# Substitutions in a minibinder against an HU family DNA-binding protein

The starting design was a helical minibinder of 64 residues, modelled against an HU family DNA-binding protein from Pseudomonadota.

Target sequence: MVSVAGNAQAHSGTPRSKDLNKSELIADVALKADLTKVEAGNVVEALIEAITESLVKKREVRLVGFGSFTTDVRQVRKGRDPRTGKEIQIKQATVVKFKPGKGLKDAVMGQDQDSQ

Starting design: SREEKYKIAFKILLRLLRRAKRRGDKEGFEFFASALNAIIILFADESGDEKKVEEMIRMLRKYL

Co-folded model of the target and the binder:
Amino acid sequence: MVSVAGNAQAHSGTPRSKDLNKSELIADVALKADLTKVEAGNVVEALIEAITESLVKKREVRLVGFGSFTTDVRQVRKGRDPRTGKEIQIKQATVVKFKPGKGLKDAVMGQDQDSQ
Amino acid sequence: SREEKYKIAFKILLRLLRRAKRRGDKEGFEFFASALNAIIILFADESGDEKKVEEMIRMLRKYL
């Protein structure tokens, strides 16, 4: 039987490098931060929880030098901001967005330029 | 518990903040300070222990 997993495998064709899973990310954090793997795991999991729970409460999480996690609302019905006169969302479905900061964007762009 | 997770993460992140300051790593310092602020806010929401929240804020401010 063709499964969803089979279709996903065809979709993932030719990766250039090995992606990191959570365990591998935690090990890398431990090495870079000079922490045990247990300590790194605690921090990584707490940060993920902090971001998740903040976004549930519609609070932005700004990580200076990296980027910010925010929510946005998909409009179901429009209204106006009385201060600016701009259209605003009144009824919504909430979606999660990540806004990369300049530092992260510059680092990724610099890698491309060095490769040329 | 989530409270205990946030206390543990706070301690580790504060250690990393202090290390960044000693090394003159301004970008790391600002990152860890913003992460610590997020942890304090969530601990405050989860916990009714206002004295602990005030202590965490005071500990962070010592290094700012």

All structures and binding effects described here were computed, not measured.

The binder's first helix lay along a helical part of the target. Binder I8, I12, L13 and L16 covered a patch formed by target L35, E39, N42 and V43, while binder R2, K5 and R15 formed salt bridges with target E53, E49 and E39, respectively. On the second helix, binder E30, F31 and S34 met the region of target L63, V64 and F66. Binder I39 rested on target A46, binder L42 lay against target A50 and E53, and binder D45 paired with target K57 and R59.

All substitutions were in the binder. Each trial was compared with the parent sequence, meaning the best design up to that point.

## Trial 1: R19A

R19A was predicted to destabilize the complex. The arginine, on the first helix, had donated a hydrogen bond to the backbone of target A33. An alanine side chain cannot do this, which may explain the loss, although the variant could not be placed reliably.

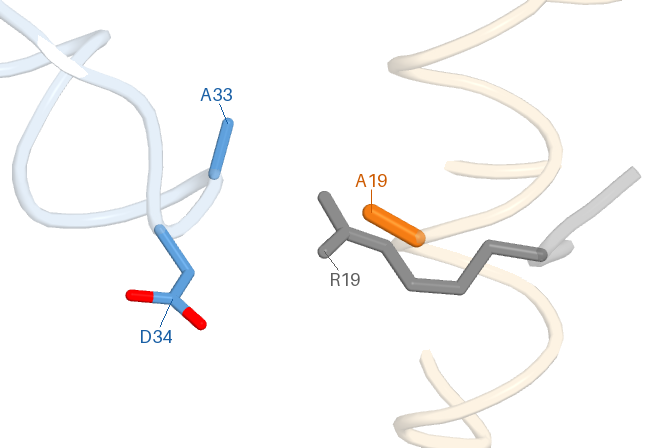
R19A near target A33 and D34, with the old side chain in gray, the new one in orange and target residues in blue. The close-ups each come from a single predicted structure, whose polar contacts are dashed; the text counts only contacts that most of the models share.

## Trial 2: L16K+R19A

L16K+R19A gave a large predicted loss, and its binding geometry was uncertain. Binder L16 had rested against target L35. Because the pair fared worse than R19A alone, lysine probably added a penalty by bringing charge to a nonpolar contact.

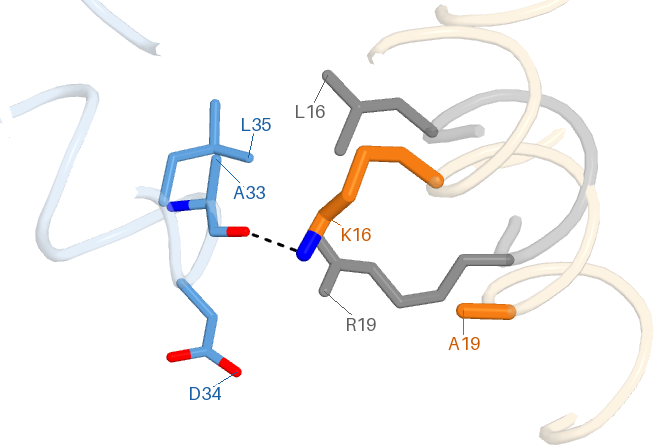
L16K+R19A beside target A33, D34 and L35.

## Trial 3: I39N+D45Y

I39N+D45Y was much less likely to bind, by the model. On the second helix, a polar amide replaced the isoleucine covering target A46, and tyrosine removed the charge that had paired with target K57 and R59. Either could have been costly, and no dependable structure emerged.

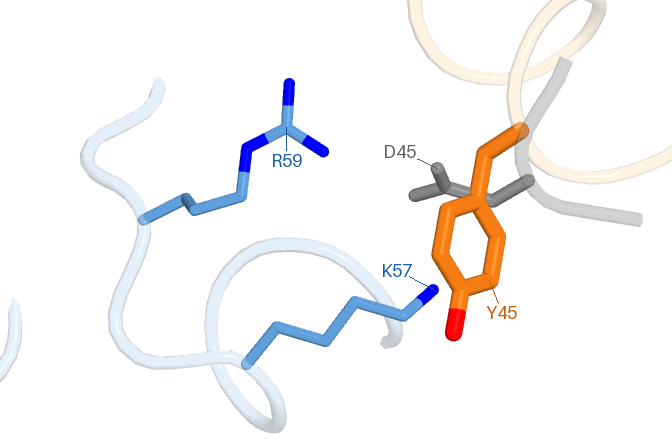
D45Y with target K57 and R59.

## Trial 4: S34Y

S34Y was expected to hurt binding. The serine had sat against target loop residue V64 and hydrogen-bonded to its backbone. Tyrosine holds its hydroxyl much farther out and probably could not reproduce that bond, though its placement remained unresolved.

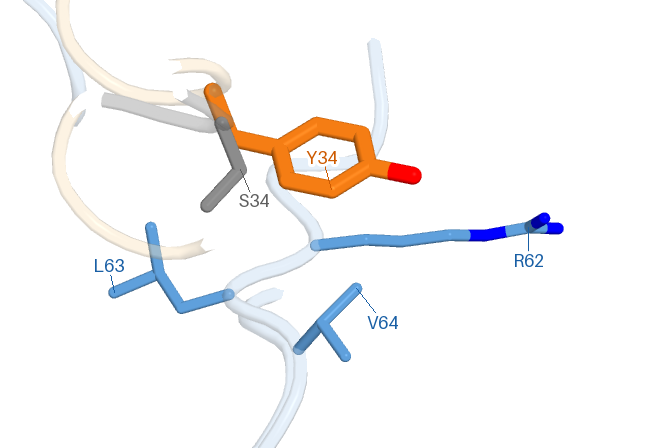
S34Y alongside target R62, L63 and V64.

## Trial 5: L13V+F31W

L13V+F31W was predicted to destabilize the complex severely. Binder L13 had contacted target V43, and binder F31 had lain against target strand residues L63 and F66. Valine may have been too short or tryptophan too bulky, but the model offered no reliable arrangement to check.

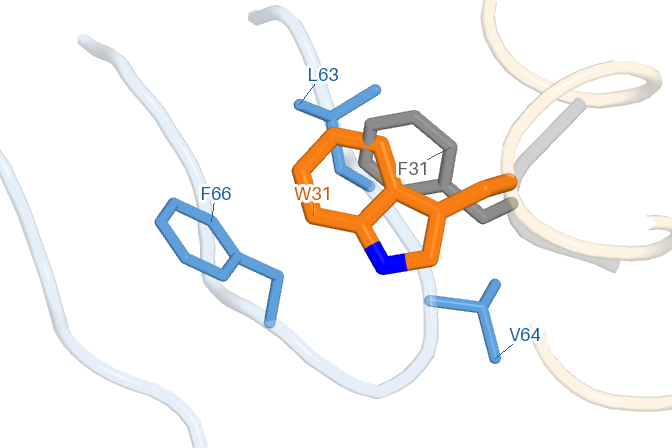
F31W near target L63, V64 and F66.

## Trial 6: Y6R+S34A

Y6R+S34A produced a predicted loss and left the binder's position uncertain. Binder Y6 had only grazed target A46, E49 and E53, whereas the S34 hydroxyl had bonded to the backbone of target V64. Losing that hydroxyl is a plausible cause, although neither substitution was tested alone.

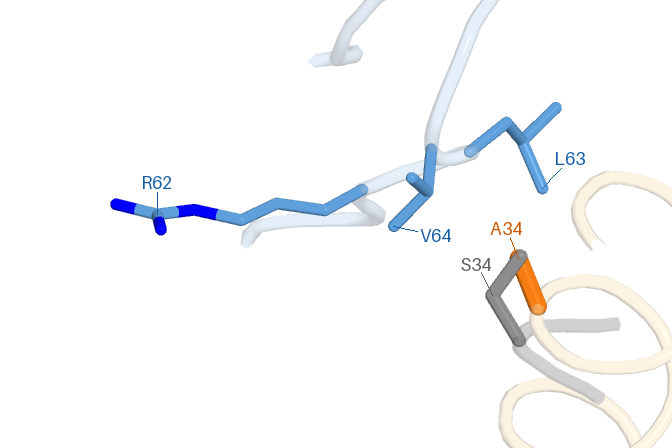
S34A beside target R62, L63 and V64.

## Trial 7: K5R+A38I

K5R+A38I was predicted to stabilize the complex greatly, and it became the parent sequence. Binder R5 kept the salt bridge to target E49, added one to target E45 and lay against target E45 and A46. On the second helix, A38 had made no lasting contact, but I38 reached target V61 and L63. Binder Y6 also settled against target A50.

Arginine's broad charged group can span neighbouring carboxylates, and isoleucine can fill nonpolar space beyond alanine's reach. Both may have contributed, but their shares were not separated.

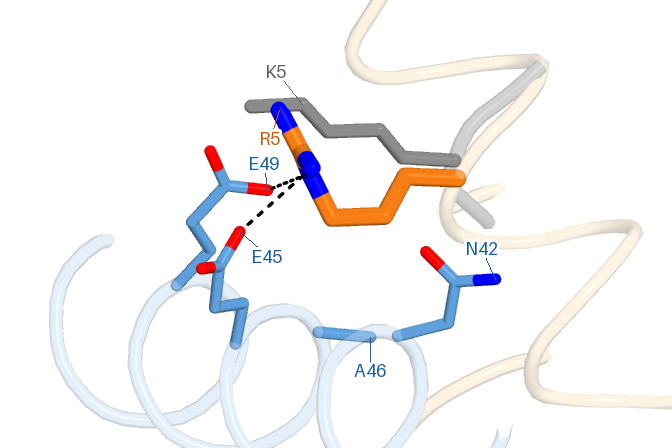
K5R with target N42, E45, A46 and E49.

## Trial 8: L16Q+L42I+E46D

L16Q+L42I+E46D was less likely to bind, by the model. Binder Q16 hydrogen-bonded to the backbone of target A33, which leucine had only brushed. Binder I42 kept the contact with target A50 and extended it to E53 and S54. However, binder D46 lay near the like charge of target E53, and binder R19 lost its packing against target A33. These costs may have outweighed the added contacts.

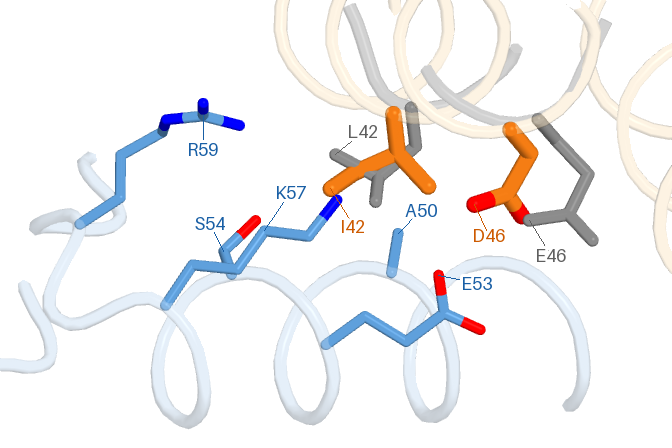
L42I+E46D near target A50, E53, S54, K57 and R59.

## Trial 9: L13F+E46L

L13F+E46L was expected to hurt. Binder F13 touched target V43 as leucine had, and neither side chain at binder position 46 engaged the target steadily. Binder Y6 even gained contact with target E49, so the contacts did not explain the result.

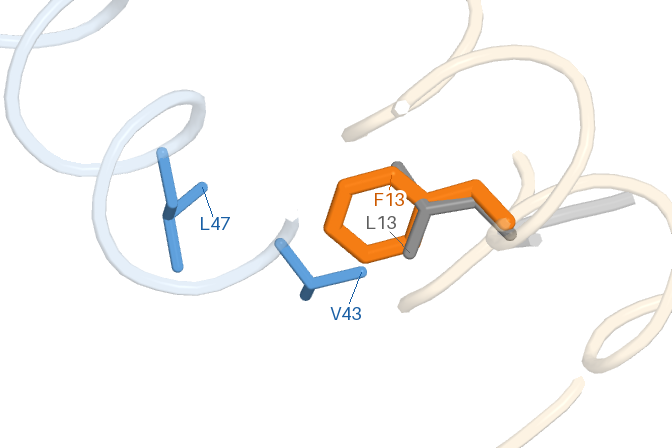
L13F beside target V43 and L47.

## Trial 10: Y6Q

Y6Q brought a predicted gain and was carried forward. Tyrosine had rested on target A50, whereas glutamine only skimmed target E49. Elsewhere, binder R5, A9 and I38 gained packing against target N42, V43 and A50, respectively, while binder R2 and R5 lost packing against target E53 and A46. The smaller side chain may have let the helices settle differently.

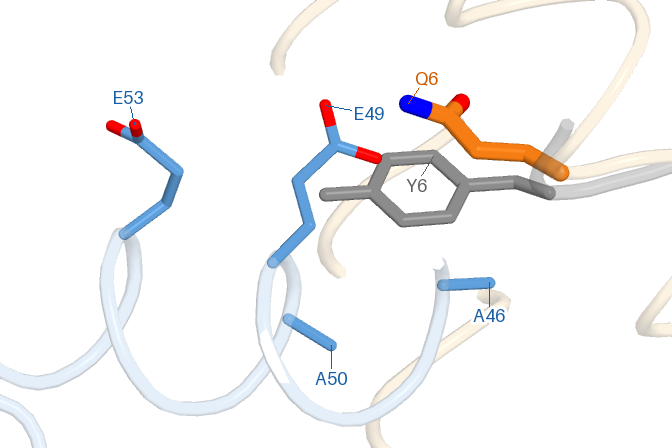
Y6Q with target A46, E49, A50 and E53.

## Trial 11: A9V+K62E

A9V+K62E was predicted to destabilize the complex strongly. Binder A9 had touched target V43, and valine also reached target N42 and A46. Meanwhile, binder R5, I8 and L13 lost their packing against target E45, N42 and V43. Position 62, on the binder's third helix, had no persistent contact before or after, making valine the likelier cause.

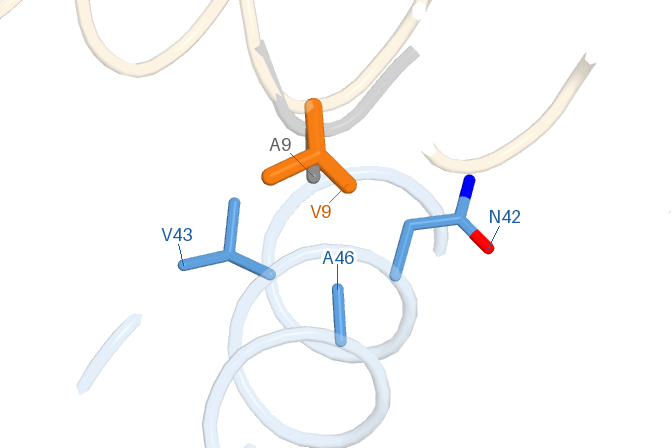
A9V among target N42, V43 and A46.

## Trial 12: E30K+E46P

E30K+E46P gave a large predicted loss, with no trustworthy model of the complex. Binder E30 had leaned on target V64, and binder E46 had been near the like charges of target E49 and E53. Proline removed that charge but may have distorted the backbone, since it lacks the amide hydrogen used in helical bonding. The charge reversal at position 30 could also have mattered.

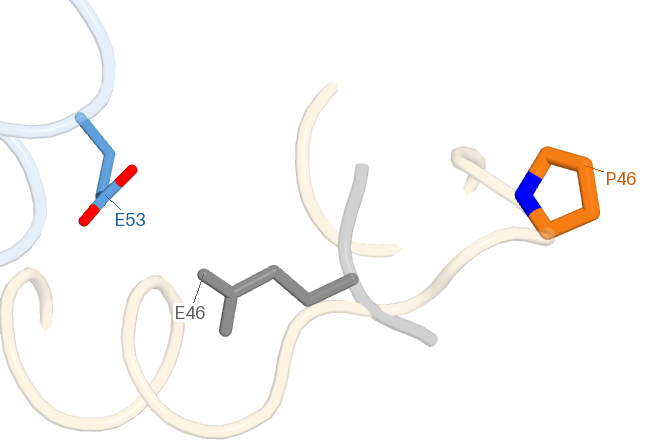
E46P near target E53, with the variant superimposed on the parent's pose.

## Trial 13: A9V

A9V alone was much less likely to bind, by the model. Valine again met target N42, V43 and A46, and binder R5, I8 and L13 lost the same packing as in trial 11. K62E was therefore not needed for that loss. The branched side chain probably acted as a wedge, holding its neighbours away from the target.

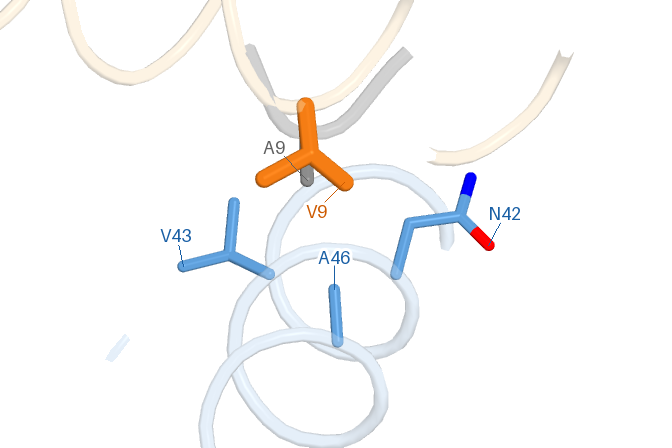
A9V as a single substitution, with target N42, V43 and A46.

## Trial 14: Q6R+R15F

Q6R+R15F was expected to hurt considerably. Binder R6 formed a salt bridge with target E53, but the bridge from binder R15 to target E39 disappeared, and phenylalanine found no steady partner. The new ion pair apparently did not make up for the old one, though R6 may have had its own cost.

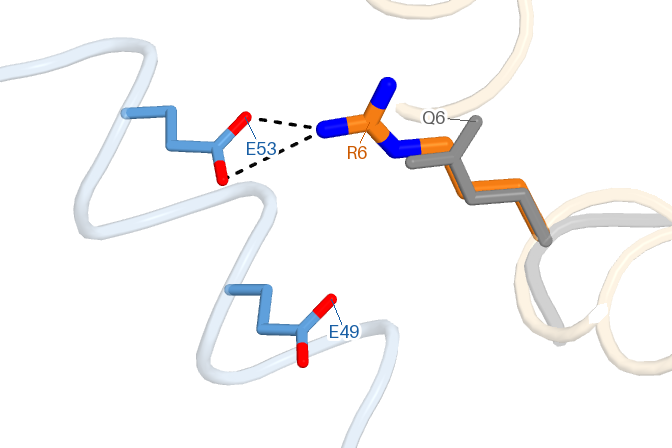
Q6R beside target E49 and E53.

## Trial 15: R2S+Q6Y+L42R

R2S+Q6Y+L42R was predicted to stabilize the complex and became the parent sequence. Binder S2 hydrogen-bonded to target E49, replacing salt bridges to target E49 and E53. The restored Y6 covered target A46, E49 and A50, and the packing gained in trial 10 was lost. Binder R42 kept leucine's contacts with target A50 and E53, but not E49, and approached the like charges of target K57 and R59.

These mixed changes did not clearly explain the gain. Since removing tyrosine had helped earlier, its value may have depended on its neighbours.

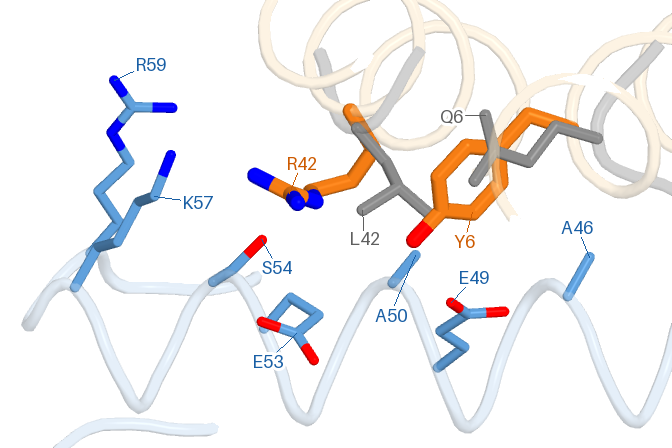
L42R+Q6Y with target A46, E49, A50, E53, S54, K57 and R59.

## Trial 16: I12H

I12H led to a predicted loss. Histidine touched target L35, E39 and V43 as isoleucine had, and binder R19 gained a hydrogen bond to the backbone of target K32. However, binder R15 lost its salt bridge to target E39, and binder L16 came off target L35. The flat, polar ring probably fitted this largely nonpolar patch less well.

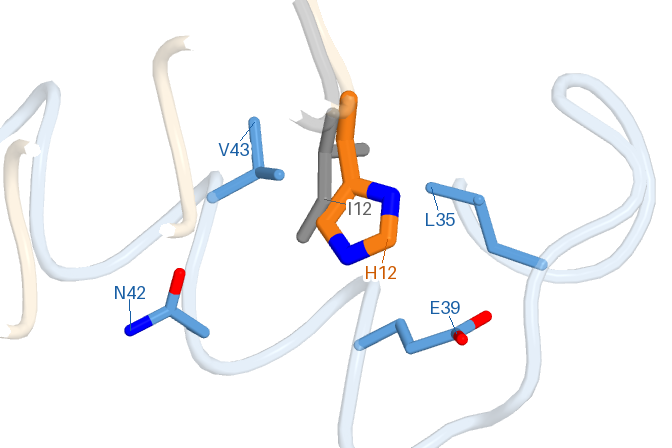
I12H among target L35, E39, N42 and V43.

## Trial 17: I12E+R15D

I12E+R15D was predicted to destabilize the complex greatly. Binder E12 still touched target V43 but left target L35 and brought negative charge close to target E39. Binder D15 made no stable contact in place of arginine's salt bridge. Together they probably turned attraction to target E39 into repulsion.

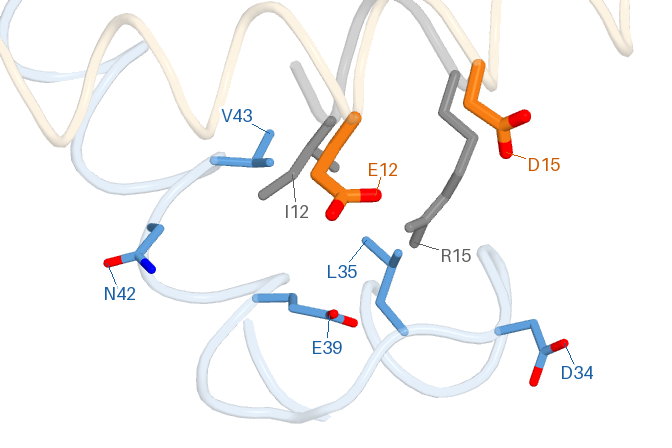
I12E+R15D near target D34, L35, E39, N42 and V43.

## Trial 18: I41M

I41M left predicted binding about the same and was not retained. Isoleucine had brushed target R59, and methionine made similarly faint contact with target S54 and R59. This position appeared to lie at the rim of the interface, where either side chain was tolerated.

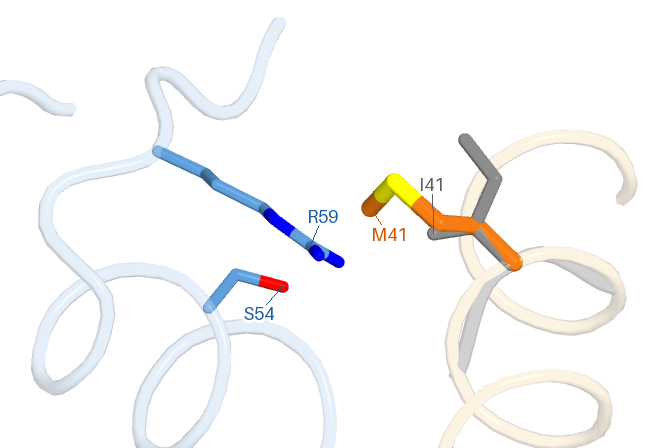
I41M beside target S54 and R59.

## The final design

The best design came from trial 15 and was far more likely to bind than the start, by the model. It differed from the start by R2S+K5R+A38I+L42R.

Final sequence: SSEERYKIAFKILLRLLRRAKRRGDKEGFEFFASALNIIIIRFADESGDEKKVEEMIRMLRKYL

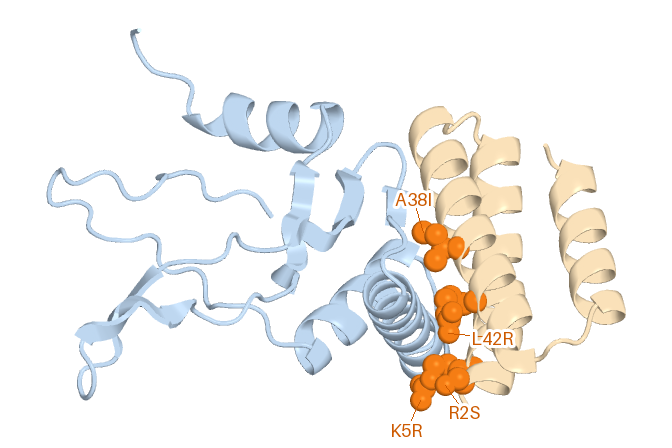
The whole final complex, with the target in pale blue, the binder in pale orange and the side chains that differ from the start as orange spheres.

## What the predictions favored

On the binder's first helix, the predictions favored aliphatic I12, L13 and L16 over target L35 and V43, with a small alanine at position 9. Arginines flanked this patch: R5 near target E45 and E49, R15 at target E39, and R19 at the backbone of target A33.

On the second helix, they favored F31 and I38 against the nonpolar strand residues of the target (V61, L63 and F66), and I39 against target A46 and L47. Binder S34 supplied a small hydrogen-bonding group for the backbone of target V64, and binder D45 an acid for target K57 and R59. Binder positions 2, 6, 41 and 42 accepted more than one side chain, at least in some combinations.

Single substitutions argued against added bulk at binder positions 9 and 34, a polar ring at 12, and shortening R19. Combined substitutions, whose individual effects were less certain, argued against placing acids near target E39 or E53, giving up the salt bridges of binder R15 or D45, making binder positions 16 or 39 polar, and putting proline at binder position 46.